Changing a minibinder against a Streptomyces MarR family regulator

The target is a MarR family winged helix-turn-helix transcriptional regulator from Streptomyces.

Target sequence: MADLPECPSMSADGLLPTELRAWMVLLAATGAVEQQVRAVVKERLDVSHDEFLVLCLLAEVPEGLRMTRIAEHLGRPKTRLTYQIACLQHAGLVTRKSVCGDKRGVEVALTDKARRLLTEVSEPLSETVVQALGRIMGPTQREAMRALLPDVAEPSDAE

Starting binder: HNGAFKSEEDALEAVEEFQDEDPQFGMSEEDIEFQALFFVNRFGSKESAIEMFKEIVDWADEDDAENAEKLIKFLEQ

Modelled complex:
């Protein structure tokens, strides 16, 4: 089998630079995975995908996080996060505590119910993610993507 | 005539088509109506949505509390 060119001709005929095309492929891959994950978390947790991301973030920090830190980590406007936290609290999945004298000082943590539910869905979600990524990326590409994972527990290190 | 009387139910059906999304919330009257009905659908009743908005009024900052008050007003009109 003959070797393929190192740089496929896609850069020669494309309207877009190679870097932008790579970004667009990554967006498509993450969108496809998100679509599958969204269905599972709605069915099993009765939450939106964005609410699920809040739960995942809080699972990494058992002591909880300030609202401002959650908003920063997720790149989410505070007003949108406020209503998502309210929904999660109503579902019994998070608790909140106001910091005395500062409404913006709300701290949020997972409940035991949320921890149990996340544990229960971990295997189905892992299978979903692996299958969805497998339709789009080969093993080498998925391994490279895993190497980009940051350490979410940085606040405990800083304190 | 049955069609005209189902305005709220027709709005809830439209909100269901936007299911699984967390829409970007603004402060226009159209955003307030859509947002209020979105949460009525999410919680299954006006009463439950209003209870949640009242909690937000109590704990959220002034901008979010004001928005929640508009949602309550819309649902209680």
């Amino acid at each position: 089998m003959a070797d393929l060119p190192e740089c496929p001709s896609m850069s020669a005929d494309g309207l877009l630079p190679t870097e932008l095309r790579a970004w667009m492929v990554l967006l498509a891959a993450t969108g496809a995975v998100e679509q599958q994950v969204r269905a599972v978390v709605k069915e099993r947790l009765d939450v939106s995908h964005d609410e699920f991301l809040v739960l995942c973030l809080l699972a990494e920090v058992p002591e909880g996080l300030r609202m401002t830190r959650i908003a920063e980590h997720l790149g989410r406007p505070k007003t949108r996060l406020t209503y998502q936290i309210a929904c999660l609290q109503h579902a019994g999945l998070v608790t909140r505590k106001s910091v005395c004298g500062d409404k913006r000082g709300v701290e949020v943590a997972l409940t035991d119910k949320a921890r149990r539910l996340l544990t229960e869905v971990s295997e189905p979600l892992s299978e979903t993610v692996v299958q969805a990524l497998g339709r789009i990326m080969g093993p080498t590409q998925r391994e490279a993507m895993r190497a980009l994972l940051p350490d979410v527990a940085e606040p405990s290190d800083a304190e | 005539h049955n069609g005209a009387f189902k305005s709220e139910e027709d709005a809830l059906e439209a909100v269901e088509e936007f299911q699984d999304e967390d829409p970007q919330f603004g402060m226009s009257e159209e955003d307030i109506e859509f947002q209020a009905l979105f949460f009525v659908n999410r919680f299954g009743s006006k009463e439950s949505a209003i209870e949640m908005f009242k909690e937000i009024v109590d704990w959220a900052d002034e901008d979010d509390a004001e928005n929640a008050e508009k949602l309550i007003k819309f649902l209680e009109q």

All complexes here are computer models, so every structure and binding outcome is a prediction, not a measurement.

1. Asp22Asn/Trp59Ser is predicted to weaken binding sharply. Asp22, in the binder's first helix, hydrogen bonds to target Ser48, Gln84 and Arg80, while Trp59, in the third, lies against target Thr82, Arg96 and Val106. The variant has no reliable docked position. Serine cannot cover the surface an indole does, a plausible cause, although either change could be responsible.

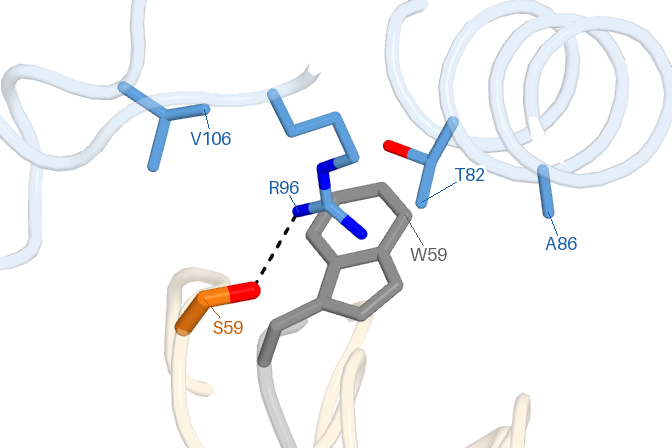
Trp59Ser near target Thr82, Ala86, Arg96 and Val106, with the old side chain gray, the new one orange and target residues blue. Each close-up shows one of several predicted models, with close polar atoms joined by dashes; only those that persist from model to model count as bonds in the text.

2. Phe43Gln/Phe74Tyr is expected to be a stronger binder. In the second helix, Phe43 rests on target Cys87 and His90, which glutamine only grazes. Position 74, in the fourth helix, has no stable target contact either way. Elsewhere, binder Arg42 gains a salt bridge and a backbone hydrogen bond with target Asp46, and binder Met52 reaches target His90. Removing the ring may let these neighbors settle, but the two changes cannot be separated. Both are kept.

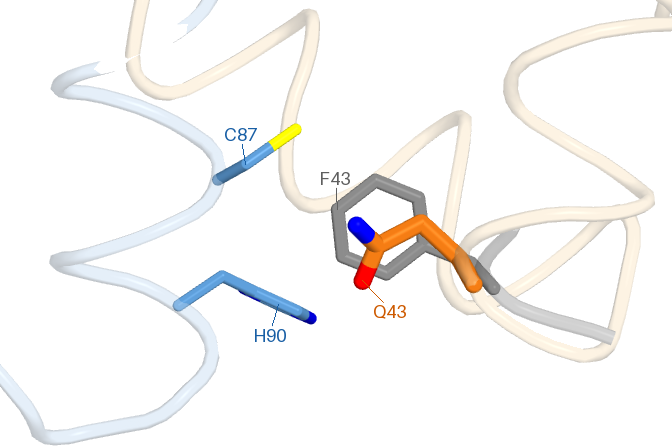
Phe43Gln beside target Cys87 and His90.

3. Ser48Glu is predicted to strengthen binding. This serine, in the binder's third helix, hardly reaches target His90, whereas the longer glutamate hydrogen bonds to it. A carboxylate is a good partner for an imidazole NH, so that bond probably explains the gain. Binder Phe25 also comes to rest on target Arg80. The change joins the best design so far.

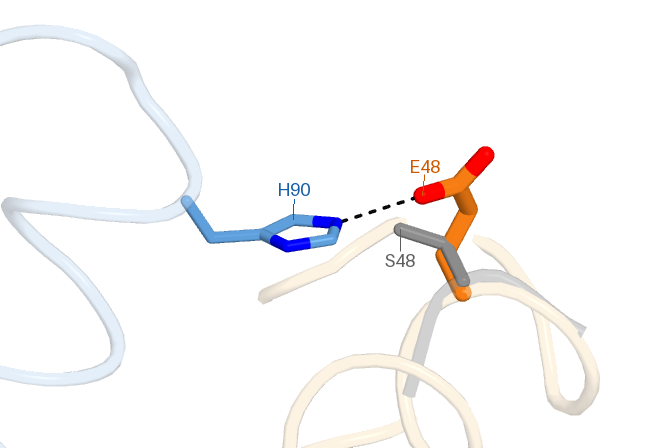
Ser48Glu with target His90.

4. Asp20Gln/Trp59Asp/Asp61Gln is expected to be a much weaker binder. Binder Asp20 only brushes target Arg38, but Trp59 covers target Met67, Thr82, Ile85, Ala86 and Arg96, and the loop residue Asp61 forms a salt bridge with target Lys78. The variant puts a charge on a largely nonpolar patch, neutralizes the bridging acid and cannot be placed with confidence. As in round 1, suspicion falls on losing the tryptophan, without proof.

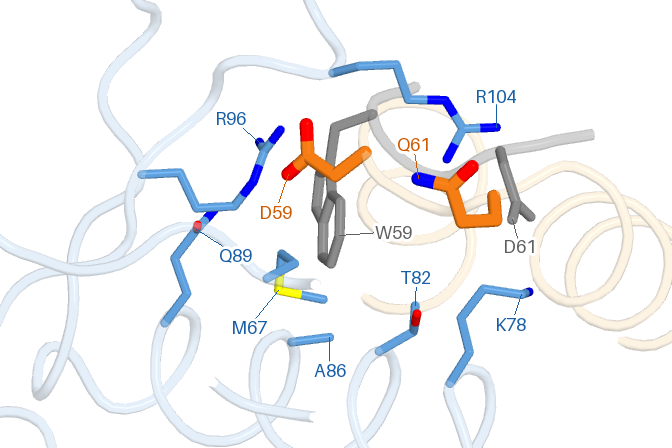
Trp59Asp and Asp61Gln laid onto the earlier pose, with target Met67, Lys78, Thr82, Ala86 and Arg96 among the residues shown.

5. With Gln19Leu, binding is predicted to weaken. The first-helix glutamine makes only glancing contact with target Lys42, and leucine finds no lasting partner. Binder Asp22 also loses its hydrogen bond to target Gln84, and binder Phe25 leaves target Arg80. In this sequence, leucine seems to unsettle nearby contacts while adding none, so it is not kept.

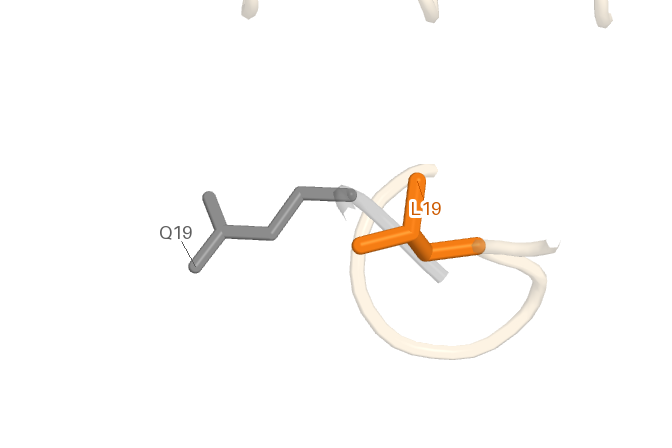
Gln19Leu, with the old binder laid onto the new pose and no target residue close enough to show.

6. Phe39His/Ala60Lys/Asp64Glu is expected to be a weaker binder. Second-helix Phe39 spans target Tyr83 and Cys87, while the smaller, more polar histidine keeps only Tyr83. In the fourth helix, Asp64 forms a salt bridge with target Lys78 and hydrogen bonds to target Thr79 and Thr82. Of those bonds, glutamate retains only the one to Thr79, perhaps because its extra carbon misplaces the carboxylate. The loop change at 60 gives up a faint touch on target Thr82. Any of these losses could contribute.

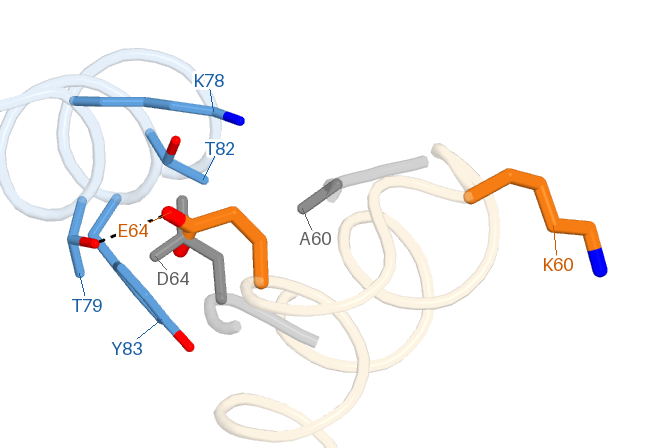
Asp64Glu and Ala60Lys near target Lys78, Thr79, Thr82 and Tyr83.

7. Asp22Asn/Gln43Asn/Phe53Tyr is predicted to weaken binding greatly. In the best design so far, Asp22 has a salt bridge to target Arg80 and a hydrogen bond to target Gln84, and neutral asparagine holds neither. Binder Asn43 lies against target His90, and binder Tyr53 keeps the old ring's contact with target Tyr83. However, binder Glu48 and Glu55 both lose hydrogen bonds to His90. Two separate polar sites suffer, apparently more than a new bridge from binder Asp20 to target Arg80 can offset.

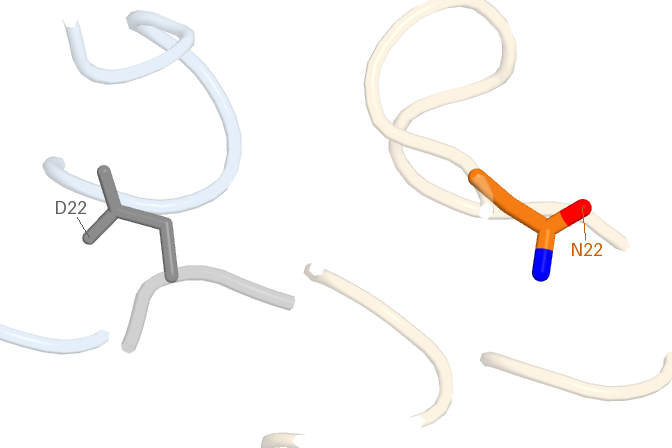
Asp22Asn, with the old binder laid onto the new pose and no target residue in range.

8. Gln19Leu/Glu21Asn/Gln35Met is expected to be a stronger binder. This time Leu19 nestles against target Thr79, Arg80 and Tyr83, whose methyl group, aliphatic stem and ring suit a hydrophobic side chain. Binder Asn21 has no stable target contact, and Met35 just grazes target Tyr83. The first helix engages differently: its Glu9 pairs with target Arg38 and its Glu16 lies against target Arg80, while its Asp22 gives up bonds to target Arg80 and Gln84. Since leucine alone is unfavorable in round 5, one or both companion changes probably help it reach this site. All three carry forward.

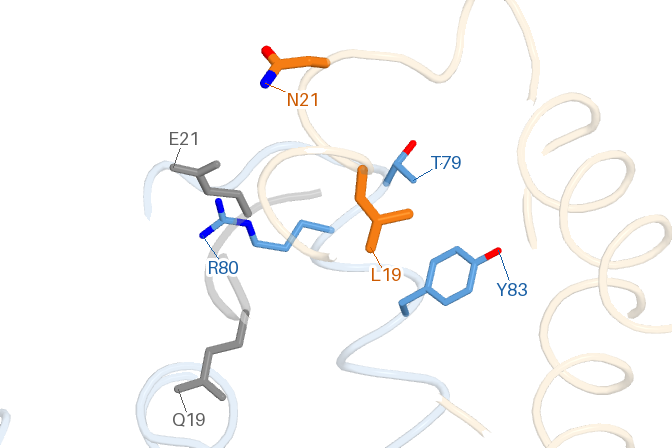
Gln19Leu and Glu21Asn near target Thr79, Arg80 and Tyr83, with the old binder laid onto the new pose.

9. Leu19Val/Phe39Leu/Arg42Leu is predicted to weaken binding severely. It removes two binder side chains that press on target Tyr83, plus the salt bridge from binder Arg42 to target Glu51. None of the replacements holds a contact, and the binder shifts, bringing its Phe34 onto target Arg80 and Tyr83. Hydrophobicity without the right size or charge seems insufficient here.

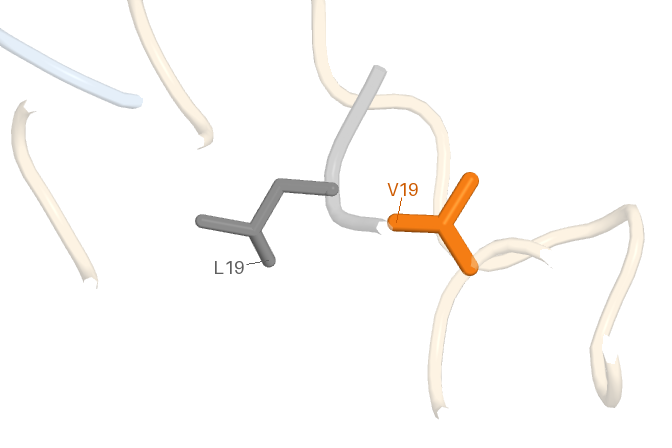
Leu19Val, with the old binder laid onto the new pose and no target residue near enough to draw.

10. Leu19Ala/Met52Phe is expected to be a far weaker binder. Alanine loses all three of leucine's target contacts. In the third helix, Phe52 keeps methionine's contacts with target Ala86, Cys87 and His90 and adds Tyr83. Yet three polar links disappear: binder Glu16 to target Gln84, binder Asp20 to target Arg80, and binder Glu48 to target His90. The gap at 19 is a likely cause, though the rigid ring could also disturb the fit.

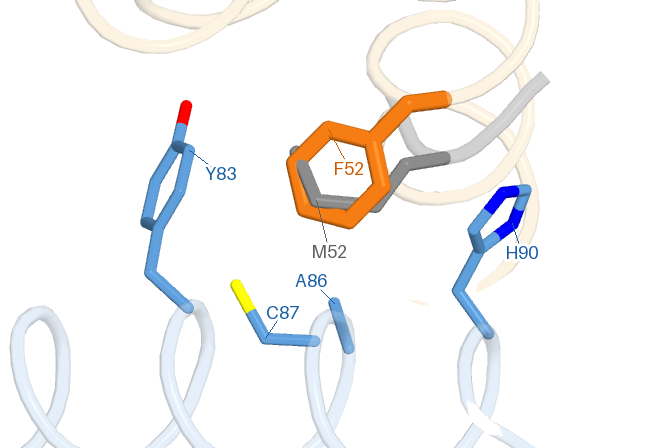
Met52Phe against target Tyr83, Ala86, Cys87 and His90.

11. For Glu9Met/Glu48Asp/Asp64Tyr, the prediction is much weaker binding. Met9 trades the salt bridge with target Arg38 for packing against target Lys42 and Ser48. The shorter binder Asp48 touches target His90 without a hydrogen bond. Tyr64 still rests on target Thr79 but loses all of aspartate's polar bonds. Each change swaps a specific polar interaction for simple contact, which probably adds up.

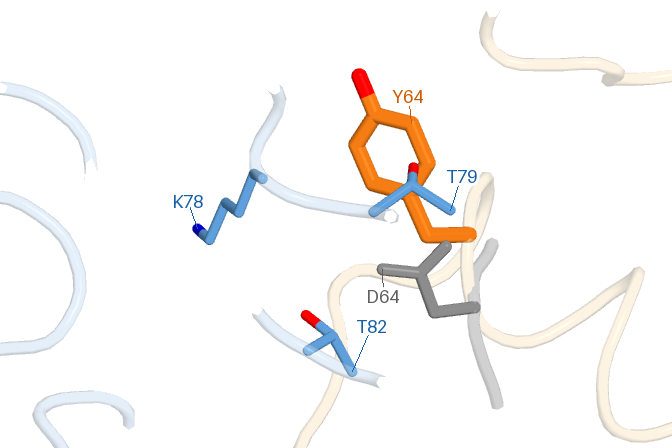
Asp64Tyr beside target Lys78, Thr79 and Thr82.

12. Phe39Tyr/Lys54Glu is predicted to leave binding about the same. Tyrosine keeps the six-membered ring and both contacts, target Tyr83 and Cys87, so the site appears to tolerate a hydroxyl. Position 54, in the third helix, has no steady target partner. Binder Glu16 gains a salt bridge with target Arg80 without evident benefit, and neither change is adopted.

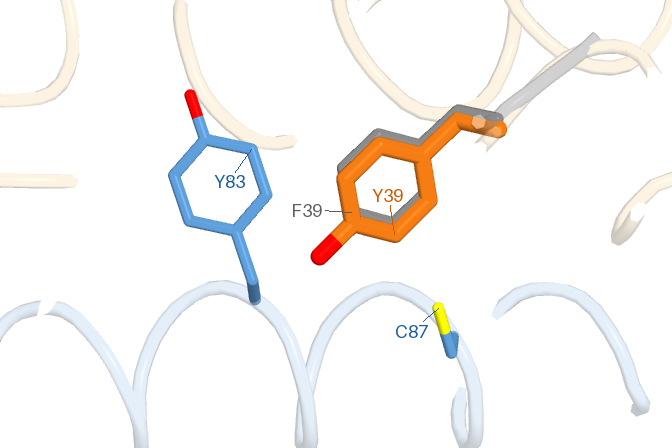
Phe39Tyr with target Tyr83 and Cys87.

13. Leu19Ile is expected to be a weaker binder. Isoleucine still meets target Thr79 and Arg80 but misses Tyr83, and binder Glu9 loses its salt bridge to target Arg38. The two isomers are the same size, so shape is the likely issue: leucine branches farther from the backbone, which may let it reach the tyrosine ring. Leucine stays.

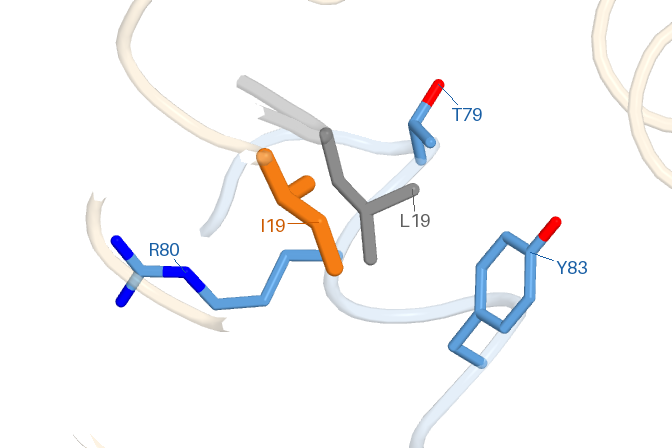
Leu19Ile near target Thr79, Arg80 and Tyr83.

14. Glu8Arg/Glu16Leu/Asp64Thr is predicted to weaken binding. Reversing the charge at binder position 8 removes a salt bridge with target Lys42. Leu16 avoids glutamate's awkward closeness to target Asp50 and lies on target Arg80 and Tyr83, but it cannot hydrogen bond to target Gln84, and binder Leu19 loses its hold on Arg80 and Tyr83. The two leucines may compete for one surface. Thr64 merely rests on target Thr82, without aspartate's bonds.

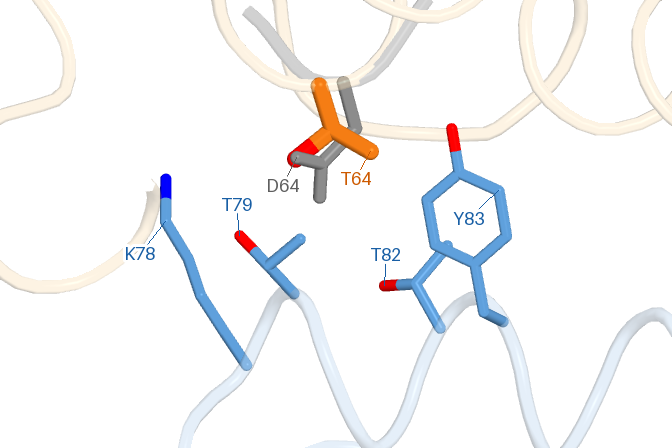
Asp64Thr near target Lys78, Thr79, Thr82 and Tyr83.

15. Glu8Gln/Leu19Ala/Pro23Ala is expected to be a much weaker binder. All three lie in the first helix. Neutral Gln8 loses the bridge to target Lys42, Ala19 reaches only target Thr79, and Ala23 drops proline's slight contact with that threonine. The result agrees with round 10 in suggesting that alanine is too small at 19, though neither round tests it alone.

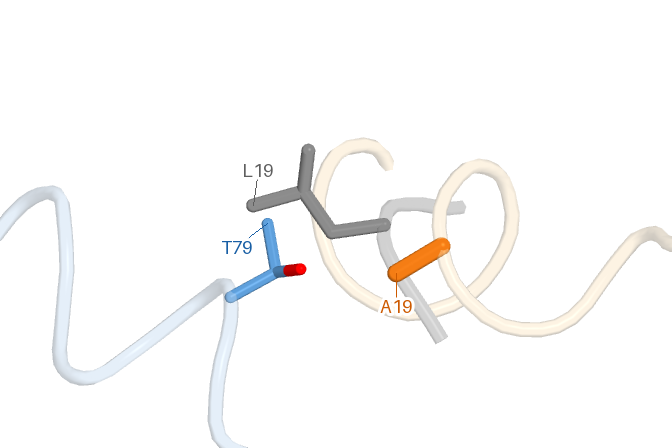
Leu19Ala beside target Thr79, with the old binder laid onto the new pose.

16. Lys54Glu by itself leaves predicted binding essentially unchanged. Neither side chain makes a lasting target contact, so the charge here seems to matter little, consistent with round 12. The lysine remains.

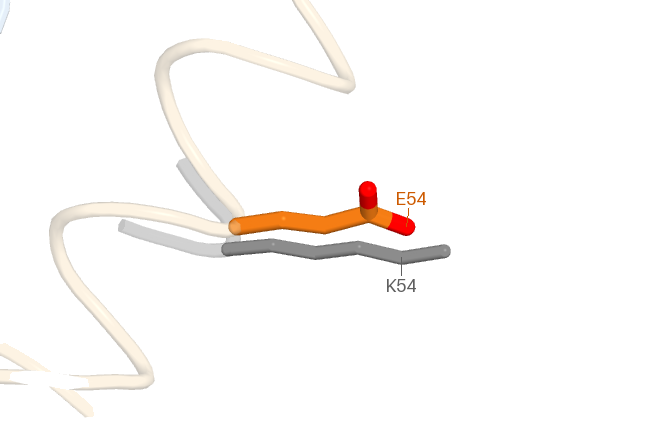
Lys54Glu, with no target residue close enough to show.

17. Phe18Ile is expected to bind about as well as the best design so far. Neither residue engages the target from this first-helix position. Binder Asp58 gains a salt bridge with target Arg96, while binder Glu16 and Glu55 lose contacts with target Gln84 and Gln89, respectively. These shifts may cancel, and the change is not kept.

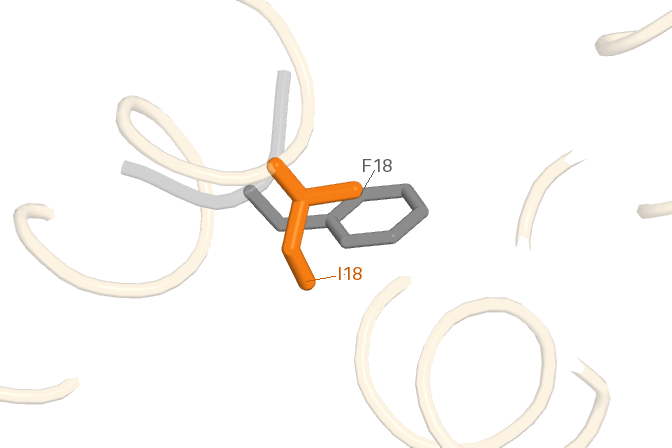
Phe18Ile, with no target residue within drawing range.

18. Lys6Glu/Lys73Glu is predicted to have little effect on binding. These positions, in the first and fourth helices, have no steady target contact with either charge. Extra acids without a partner appear to offer nothing, so both lysines stay.

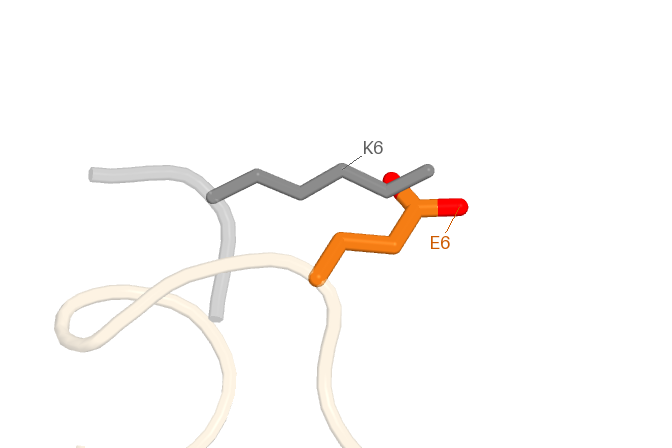
Lys6Glu, with the old binder laid onto the new pose and no target residue nearby.

The best design overall comes from round 8 and is expected to be a much stronger binder than the start, with a confidently modeled interface. It carries Gln19Leu/Glu21Asn/Gln35Met/Phe43Gln/Ser48Glu/Phe74Tyr.

Final binder: HNGAFKSEEDALEAVEEFLDNDPQFGMSEEDIEFMALFFVNRQGSKEEAIEMFKEIVDWADEDDAENAEKLIKYLEQ

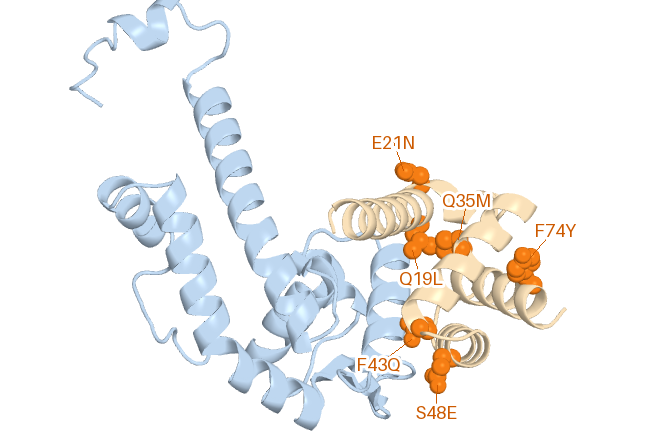
The final complex, with the target pale blue, the binder pale orange and side chains that differ from the start as orange spheres.

The predictions favor a binder that covers the target's helical stretch from Lys78 to His90 with well-fitted hydrophobic side chains. Target Tyr83 is the hub, met by binder Leu19, Phe39, Phe53, Ile56 and Leu71, while binder Met52 and Trp59 extend the cover over target Ala86 and its neighbors. Position 19 prefers leucine, but that advantage appears only alongside the changes at 21 and 35. Position 39 accepts phenylalanine or tyrosine.

Around this core, the models favor charges with definite partners: binder Glu8 for target Lys42, Glu9 for target Arg38, Asp20 for target Arg80, Arg42 for target Glu51, and Asp61 and Asp64 for target Lys78. Length seems to count as well, with glutamate at 48 reaching target His90 and aspartate at 64 bonding to both target Thr79 and Thr82.

The predictions argue against shrinking Leu19 or branching it nearer the backbone, replacing Trp59 with a small polar residue, and removing paired charges, though most of that evidence comes from combined changes. Reversing charges away from the interface brings no predicted gain.